Designing a Minibinder Against 5-Formyltetrahydrofolate Cyclo-ligase

How does a small protein hold a surface that is greasy in one place and strongly charged in the next? That is the problem posed by this site on 5-formyltetrahydrofolate cyclo-ligase from Eubacteriales, an enzyme of folate metabolism.

Target sequence: MSIFDVKKQLRKKVREISENLCSIYKKASDDYILKNLLGMEEFKEAKTVFCFVGTKEEINTYDIIEQCFNTGKTVCVPKCLEPGHMEAFIINSIKDLTLGKFNIMEPKEFCVKIEKENIDLCIVPCVSCNSKGQRLGYGGGYYDRYLKDFTGKKINICREKLMLEDIPMDENDVKMDVVVTEKNIYHLT

Starting minibinder, the first template: MTEKELMKEFIPYVKRKMKEDGFNDFDDDLIDENNELTNAGAERAAEGMVPYYKIFLKEKKEKQ

Predicted complex (target, then binder):
């Protein structure tokens, strides 16, 4: 069984758990993840934050993005440009987003690209993760490619109920610097 | 052509193209037995298909 086959089985398992999470837990975990992020020195000090725009099934990142705006931070969001390749684009409000294919919010065409060297902190999505900084992604390798030479802080956010104990890693998989859940902040570097 | 009809053509296209490009970590349970995207958290996983969908539409337009 290949590492990819193991990862696919783990994703299926976690997605089934995710589908059965109650709305009260999802709301509470979203609120506490935000609280934990806002309390981190790395987040307070960051001037430019790269954050994904959460889907309905994901952690609510709109509150994170709004707090970045309210505290004068520059916010950038991902856009997939080529197979396996994404870039970060500056937004000045959530109105700079447009609904793309597959219900993924994307930055509008007028948004300006920002180079990763100018980003202090990246809020990273996952299917699952663990307290060791291992991340189970969505299968496209977009974040692993983007983050491979990223010099800022890689902060993975995840609901505790979706975490796994061990996640298989190969040479292309990037470890996270911090893992933030509704219950804990795991500093790994 | 309807969006549903386009998706029916696109799904086999993207499965082949991603395999050809070496993206072997594509999650088969994101696509049901009718070659349609499932709702099981598929949106973020499907984000990687967005560039392929743009290429697919461009290729169809060029063949008209």

On the target, Phe102 offers an exposed aromatic surface, with Lys101 beside it in sequence. Lys7, Lys8, Arg11 and Arg15 form a basic group, while Glu19, Glu57 and Glu58 supply negative charge. Tyr138, Tyr142 and Tyr143 add rings that are both aromatic and polar, and Pro83 and Gly84 lie in a loop. The binder meets all this with three helices and the loops between them. Structures and outcomes alike are computed here; nothing has been measured. Each round is judged against the template, the best design so far.

1. Problem: Phe26 lies in the binder's long loop between helices 1 and 2. What happens with Phe26Ser, which swaps a large aromatic side chain for a small polar one? Solution: Predicted binding is weaker, and the template stays as it is. Phe26 only grazes the target's Lys8 and Gly139, but Ser26 makes no lasting contact at all. Elsewhere, the binder's Glu43 loses a hydrogen bond to target Asn103. The likely reason is size: serine has little surface to offer.

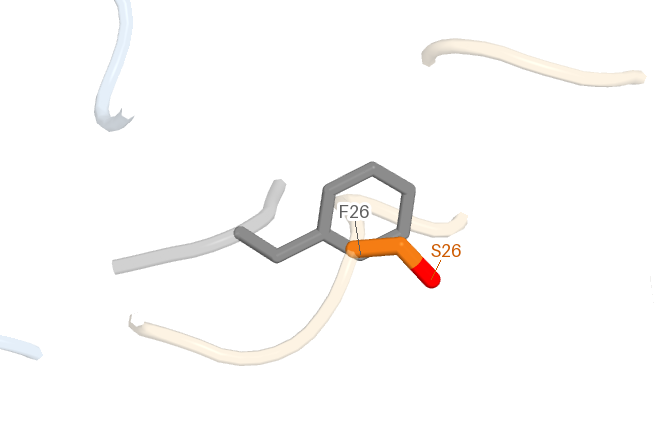
Phe26Ser in close-up, old side chain gray and new one orange; no target residue, which would be blue, is close enough to be drawn. Here and below, any dashes link polar atoms that lie close in one sampled model; the text goes by what most predictions agree on, which may be fewer bonds.

2. Problem: Leu30 sits further along the same loop. Does a bulkier aromatic side chain find more to hold in Leu30Tyr? Solution: Computed binding stays about level, so the mutation is not carried forward. Leu30 brushes target Arg15, and Tyr30 settles on nothing. Around it, binder Asp29 gains a salt bridge with Lys8 and Glu43 packs against Ile104, but Glu43 gives up its hydrogen bond to Asn103. These small gains and losses may simply cancel.

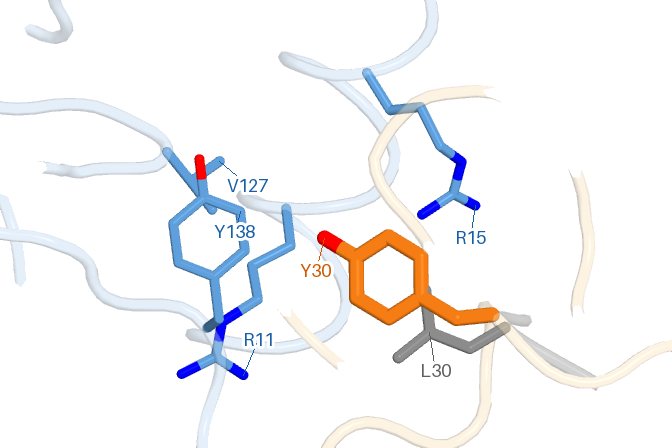
Leu30Tyr, with target residues Arg11, Arg15, Val127 and Tyr138.

3. Problem: Arg44 and Glu47 are both charged residues on helix 2. What if both become hydrophobic, as Arg44Met/Glu47Val? Solution: The pair outperforms the template in silico and becomes the new template. Arg44 had a salt bridge with target Glu58 and a side-chain hydrogen bond to the backbone of Val53; Met44 packs on Gly139 instead. Glu47 lay against Cys80 and Ile104, whereas Val47 meets Tyr138, Tyr142 and Tyr143. The whole pose shifts, and binder Asp25 gains a salt bridge with Lys7 and a backbone-to-backbone hydrogen bond with Gly140. Hydrophobic valine probably suits the tyrosine rings, though the credit cannot be divided between the two mutations.

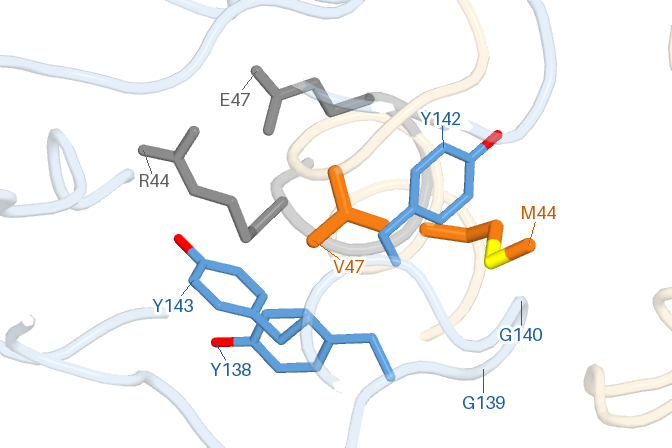
Arg44Met/Glu47Val, the old binder laid onto the new pose, with target Tyr138, Gly139, Gly140, Tyr142 and Tyr143.

4. Problem: Lys19 is near the end of helix 1. Does it matter if this positive charge becomes a branched hydrophobic side chain, Lys19Ile? Solution: Computed binding barely moves, and the template is kept. Neither Lys19 nor Ile19 has a steady partner on the target, which fits the flat result.

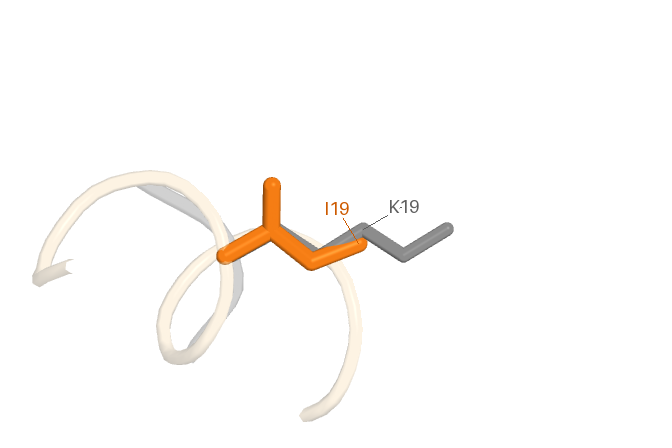
Lys19Ile; no target residue is close enough to be drawn.

5. Problem: Glu3 opens helix 1, and Phe26 is the loop residue from the first round. How does the template respond to Glu3Met/Phe26Tyr, which removes a charge and adds a hydroxyl? Solution: It underperforms in silico and is set aside. Glu3 forms a salt bridge with target Lys101, and Met3 finds no steady contact. At position 26 both side chains merely skim the surface, near Lys8 and Gly139, with Phe26 also reaching Arg11. Losing the charge pair with Lys101 is a plausible cause, but the two mutations were not separated.

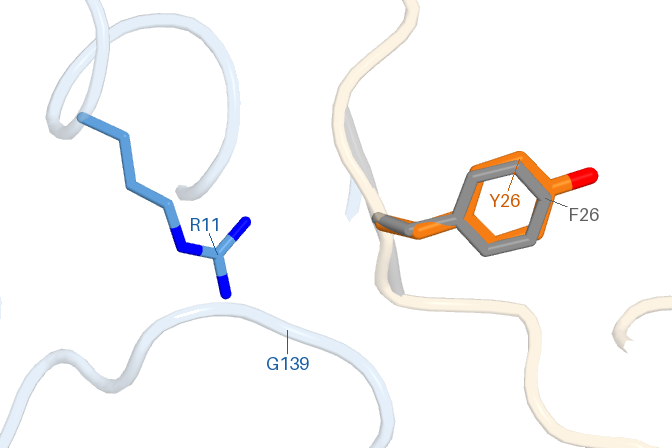
Phe26Tyr, with target residues Arg11 and Gly139.

6. Problem: Asp25 is in the loop before helix 2. Can Asp25Glu, which keeps the negative charge on a longer side chain, do the same job? Solution: Predicted binding is far weaker, so aspartate remains. Asp25 packs on target Phe4, bridges Lys7 and Arg11, and shares a backbone-to-backbone hydrogen bond with Gly140. Glu25 keeps Phe4 and Arg11 but loses the other two. The damage spreads: binder Asp27 loses its salt bridge with Arg11, Met44 leaves Gly139, and Val47 leaves Tyr143. With the charge unchanged, the extra length is the likely culprit.

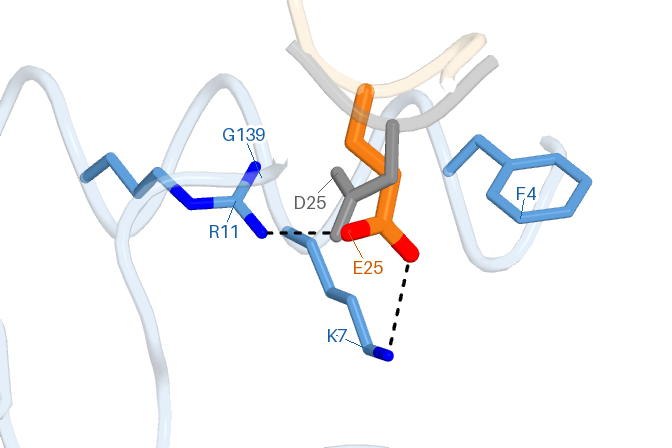
Asp25Glu, with target residues Phe4, Lys7, Arg11 and Gly139.

7. Problem: Asp27 sits two residues along the same loop. Could an uncharged polar side chain replace it, as in Asp27Thr? Solution: Computed binding goes down sharply, and the template is unchanged. Asp27 makes salt bridges with target Arg11 and Arg15. The variant has no trustworthy modelled placement, so its new contacts cannot be read. Threonine carries no charge to pair with the arginines, which probably matters here.

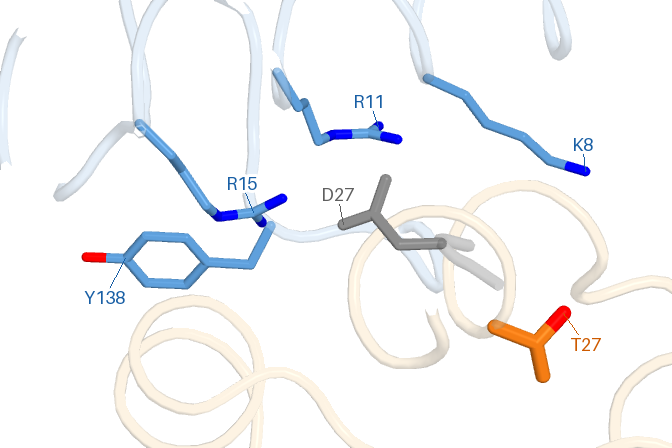
Asp27Thr, the variant laid onto the earlier design's pose, with target Lys8, Arg11, Arg15 and Tyr138.

8. Problem: Phe10 and Met18 both belong to helix 1. What does Phe10Tyr/Met18Tyr do, placing a tyrosine at each position? Solution: The double mutation is far worse by prediction and goes no further. In the template, Phe10 packs on target Phe102, while Met18 just reaches Gly140. Again the variant's pose is too uncertain to show what replaces them. A hydroxyl added beside Phe102 may be unwelcome, but nothing here tells the two mutations apart.

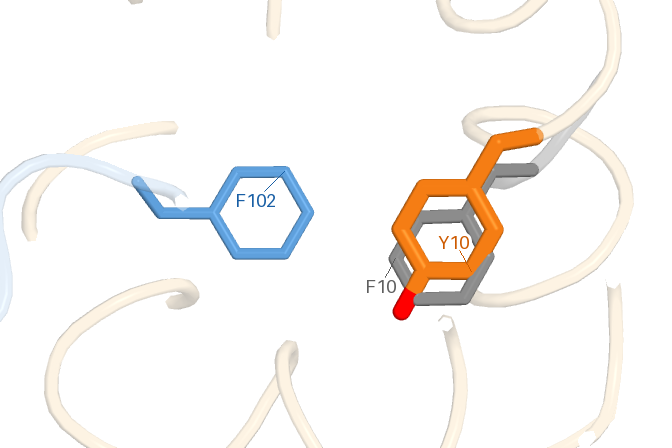
Phe10Tyr, with target residue Phe102.

9. Problem: Glu43 is on helix 2. Is its negative charge needed, or will the shorter, neutral amide of Glu43Asn serve? Solution: Computed binding goes up, and Asn43 joins the template. Glu43 had a salt bridge with target Arg15 and packed on Tyr138. Asn43 keeps the packing and holds Arg15 by a hydrogen bond instead. Nearby, binder Ala42 now packs on Glu57 and Ala45 on Ile104. An amide can evidently still engage Arg15 in the model, and the added neighboring contacts may account for the gain.

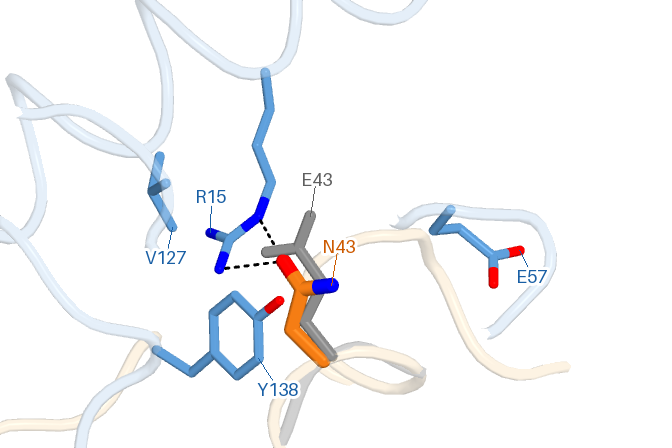
Glu43Asn, with target residues Arg15, Glu57, Val127 and Tyr138.

10. Problem: Phe23 comes just before Asn24 and Asp25 in the loop. Is any hydrophobic side chain enough, or does Phe23Leu lose something? Solution: It loses a great deal, with predicted binding far weaker, and Phe23 stays. Phe23 packs on target Gly84 and Arg145; Leu23 rests on Gly140 instead, and the pose shifts. Binder Asp25 loses both its salt bridge with Lys7 and its backbone bond with Gly140, and Asn39 loses a hydrogen bond to Glu19. Leucine is smaller and lacks the aromatic ring, so it may not fill the same place.

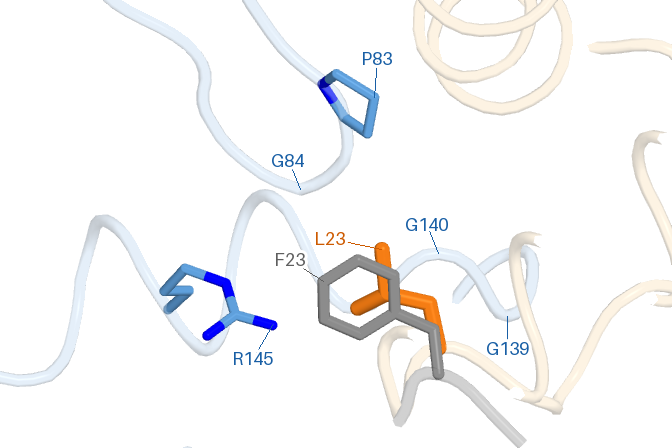
Phe23Leu, with target residues Pro83, Gly84, Gly139, Gly140 and Arg145.

11. Problem: Phe26 in the loop and Asn43 on helix 2 change together. What follows from Phe26Met/Asn43Ala, a flexible side chain at one position and a minimal one at the other? Solution: The result falls far below the template, which is retained. Met26 actually gains packing on target Gly139, where Phe26 only grazed. Ala43 loses the hydrogen bond to Arg15 and the packing on Tyr138, though its backbone now bonds to Glu58. The pose moves, and binder Asp27 loses Arg11 while Asn24 loses Phe4. Alanine has no polar group to offer Arg15, a likely part of the loss, but the mutations remain entangled.

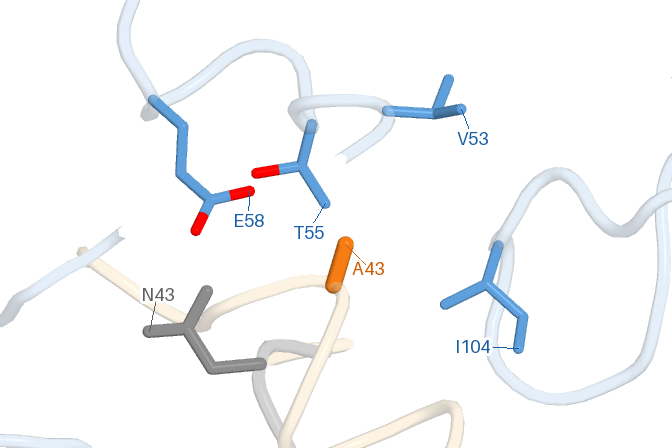
Asn43Ala, the old binder laid onto the new pose, with target Val53, Thr55, Glu58 and Ile104.

12. Problem: Met7 is on helix 1 and Asp25 in the loop. Can the interface absorb Met7Trp/Asp25Met, a larger aromatic in one place and a hydrophobic in place of a charge in the other? Solution: By computation it cannot; binding is far weaker and the template stands. Met7 packs on target Phe102, and Asp25 has its contacts with Phe4, Lys7, Arg11 and Gly140. No dependable pose exists for the variant. Methionine cannot form salt bridges with Lys7 and Arg11, which probably contributes, while the share due to Trp7 is unknown.

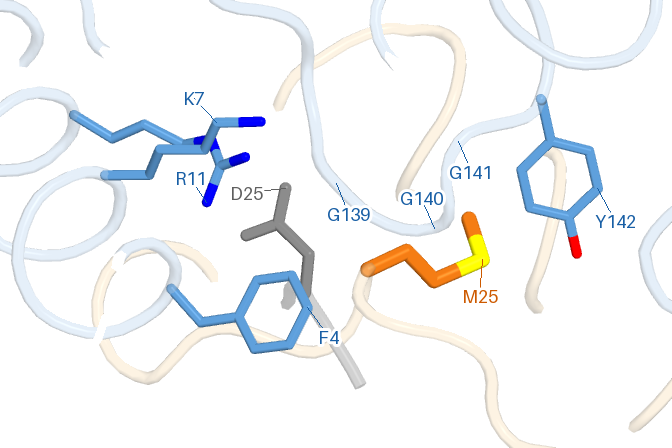
Asp25Met, the variant laid onto the earlier design's pose, with target Phe4, Lys7, Arg11, Gly139, Gly140, Gly141 and Tyr142.

13. Problem: Val14 lies midway along helix 1. Does Val14Leu, one hydrophobic side chain for a slightly larger one, make any difference? Solution: It does: predicted binding is stronger, and Leu14 enters the template. Yet neither Val14 nor Leu14 has a steady contact with the target, and no other contact changes. The interface leaves this gain unexplained.

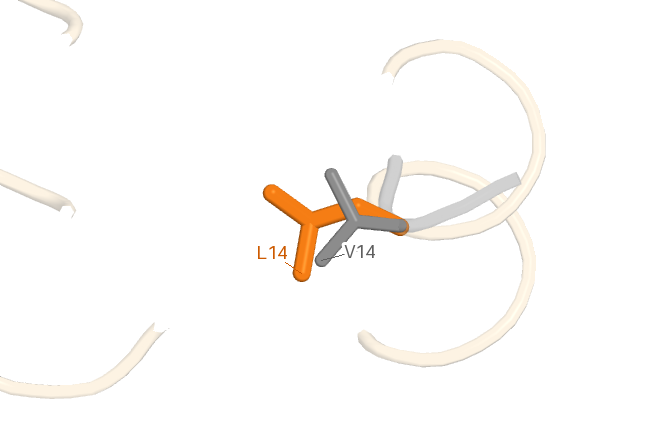
Val14Leu; no target residue is close enough to be drawn.

14. Problem: Met44 and Val47 return on helix 2. What if both turn polar, as Met44Gln/Val47Thr? Solution: The pair is far worse in silico and is dropped. Gln44 gathers many contacts: it packs on target Phe52, Glu58, Pro125 and Tyr138, and hydrogen bonds to Glu58 and to the backbone of Val53. But Thr47 leaves all three tyrosines for Lys79 and Ile104, and binder Asp25 loses its salt bridge with Lys7. Trading hydrophobic valine for a more polar residue may be costly, though the two mutations are not isolated. More contacts do not guarantee a better prediction.

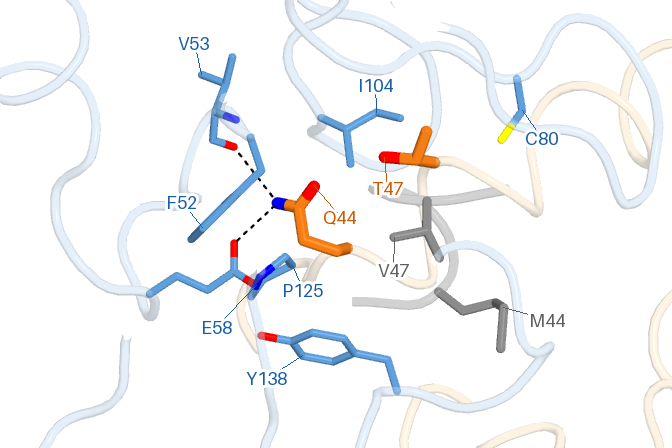
Met44Gln/Val47Thr, the old binder laid onto the new pose, with target Phe52, Val53, Glu58, Cys80, Ile104, Pro125 and Tyr138.

15. Problem: Val47 now changes alone. Does a longer hydrophobic side chain, Val47Met, use the site as well? Solution: Computed binding goes down, and valine keeps its place. Met47 still packs on target Tyr138, Tyr142 and Tyr143, so those partners do not explain the drop. The one recorded loss is binder Ala45's packing on Ile104; methionine's greater length may disturb the fit there.

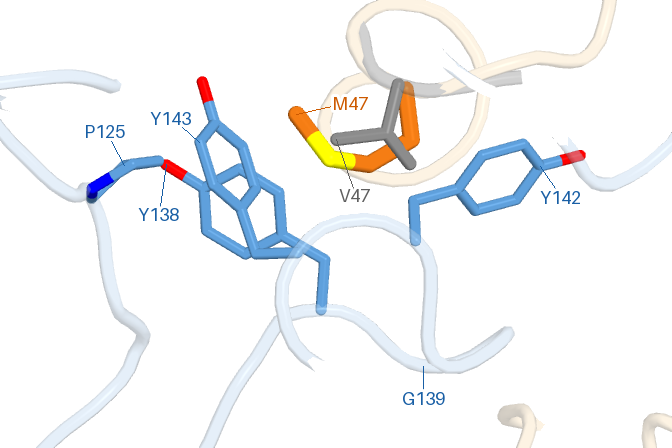
Val47Met, with target residues Pro125, Tyr138, Gly139, Tyr142 and Tyr143.

16. Problem: Asp27 is tested again in the loop. Will Asp27Ser, small and polar but uncharged, be tolerated? Solution: Predicted binding is much weaker, so the template keeps Asp27. Its salt bridges with target Arg11 and Arg15 give way to glancing contact with Arg11, Arg15 and Tyr138. Binder Asn24 also leaves Phe4, and Asn43 loses its hydrogen bond to Arg15. As with threonine, the missing negative charge is the simplest explanation.

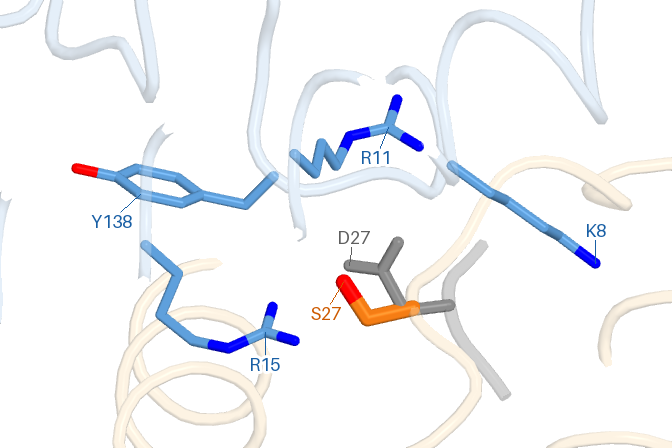
Asp27Ser, with target residues Lys8, Arg11, Arg15 and Tyr138.

The best design overall is the template from round 13, carrying Arg44Met/Glu47Val, Glu43Asn and Val14Leu. Its computed binding is far stronger than that of the starting design.

Final sequence: MTEKELMKEFIPYLKRKMKEDGFNDFDDDLIDENNELTNAGANMAAVGMVPYYKIFLKEKKEKQ

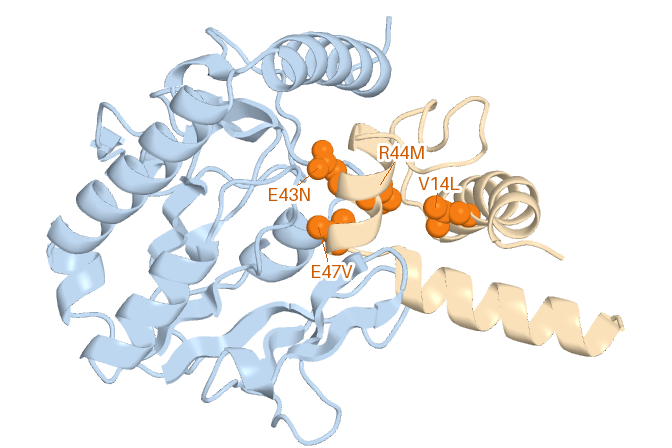
The whole final complex, target pale blue and binder pale orange, with the side chains that differ from the start as orange spheres.

What does this target want from a binder? Above all, the predictions favor aspartate at 25 and 27, facing the basic group of Lys7, Arg11 and Arg15. At 27, both uncharged replacements fail badly; at 25, even glutamate does. They also favor phenylalanine at 23, where leucine is a poor substitute, and a compact hydrophobic residue, valine, at 47 against the three tyrosines.

At 43, a neutral side chain that can hydrogen bond to Arg15 is predicted to beat a charged one; alanine looks poor, but was tried only alongside another mutation. Phenylalanine at 26 is the safest choice, since serine alone weakens the prediction and tyrosine and methionine appear only in losing pairs. Methionine at 44 belongs to a winning pair, so its own value is unsettled.

Around Phe102, the models keep a hydrophobic cluster that includes Met7, Phe10, Met49 and Val50. Changes at 7 and 10 accompany large losses, but never in isolation, and the same doubt covers Glu3 and its bridge to Lys101. Positions 19 and 30 appear tolerant of the changes tried, while Leu14 helps for reasons the contacts do not show. The mistakes to avoid, as far as computation can say, are removing negative charge opposite the basic group and assuming that a similar side chain, or a longer list of contacts, will do as well.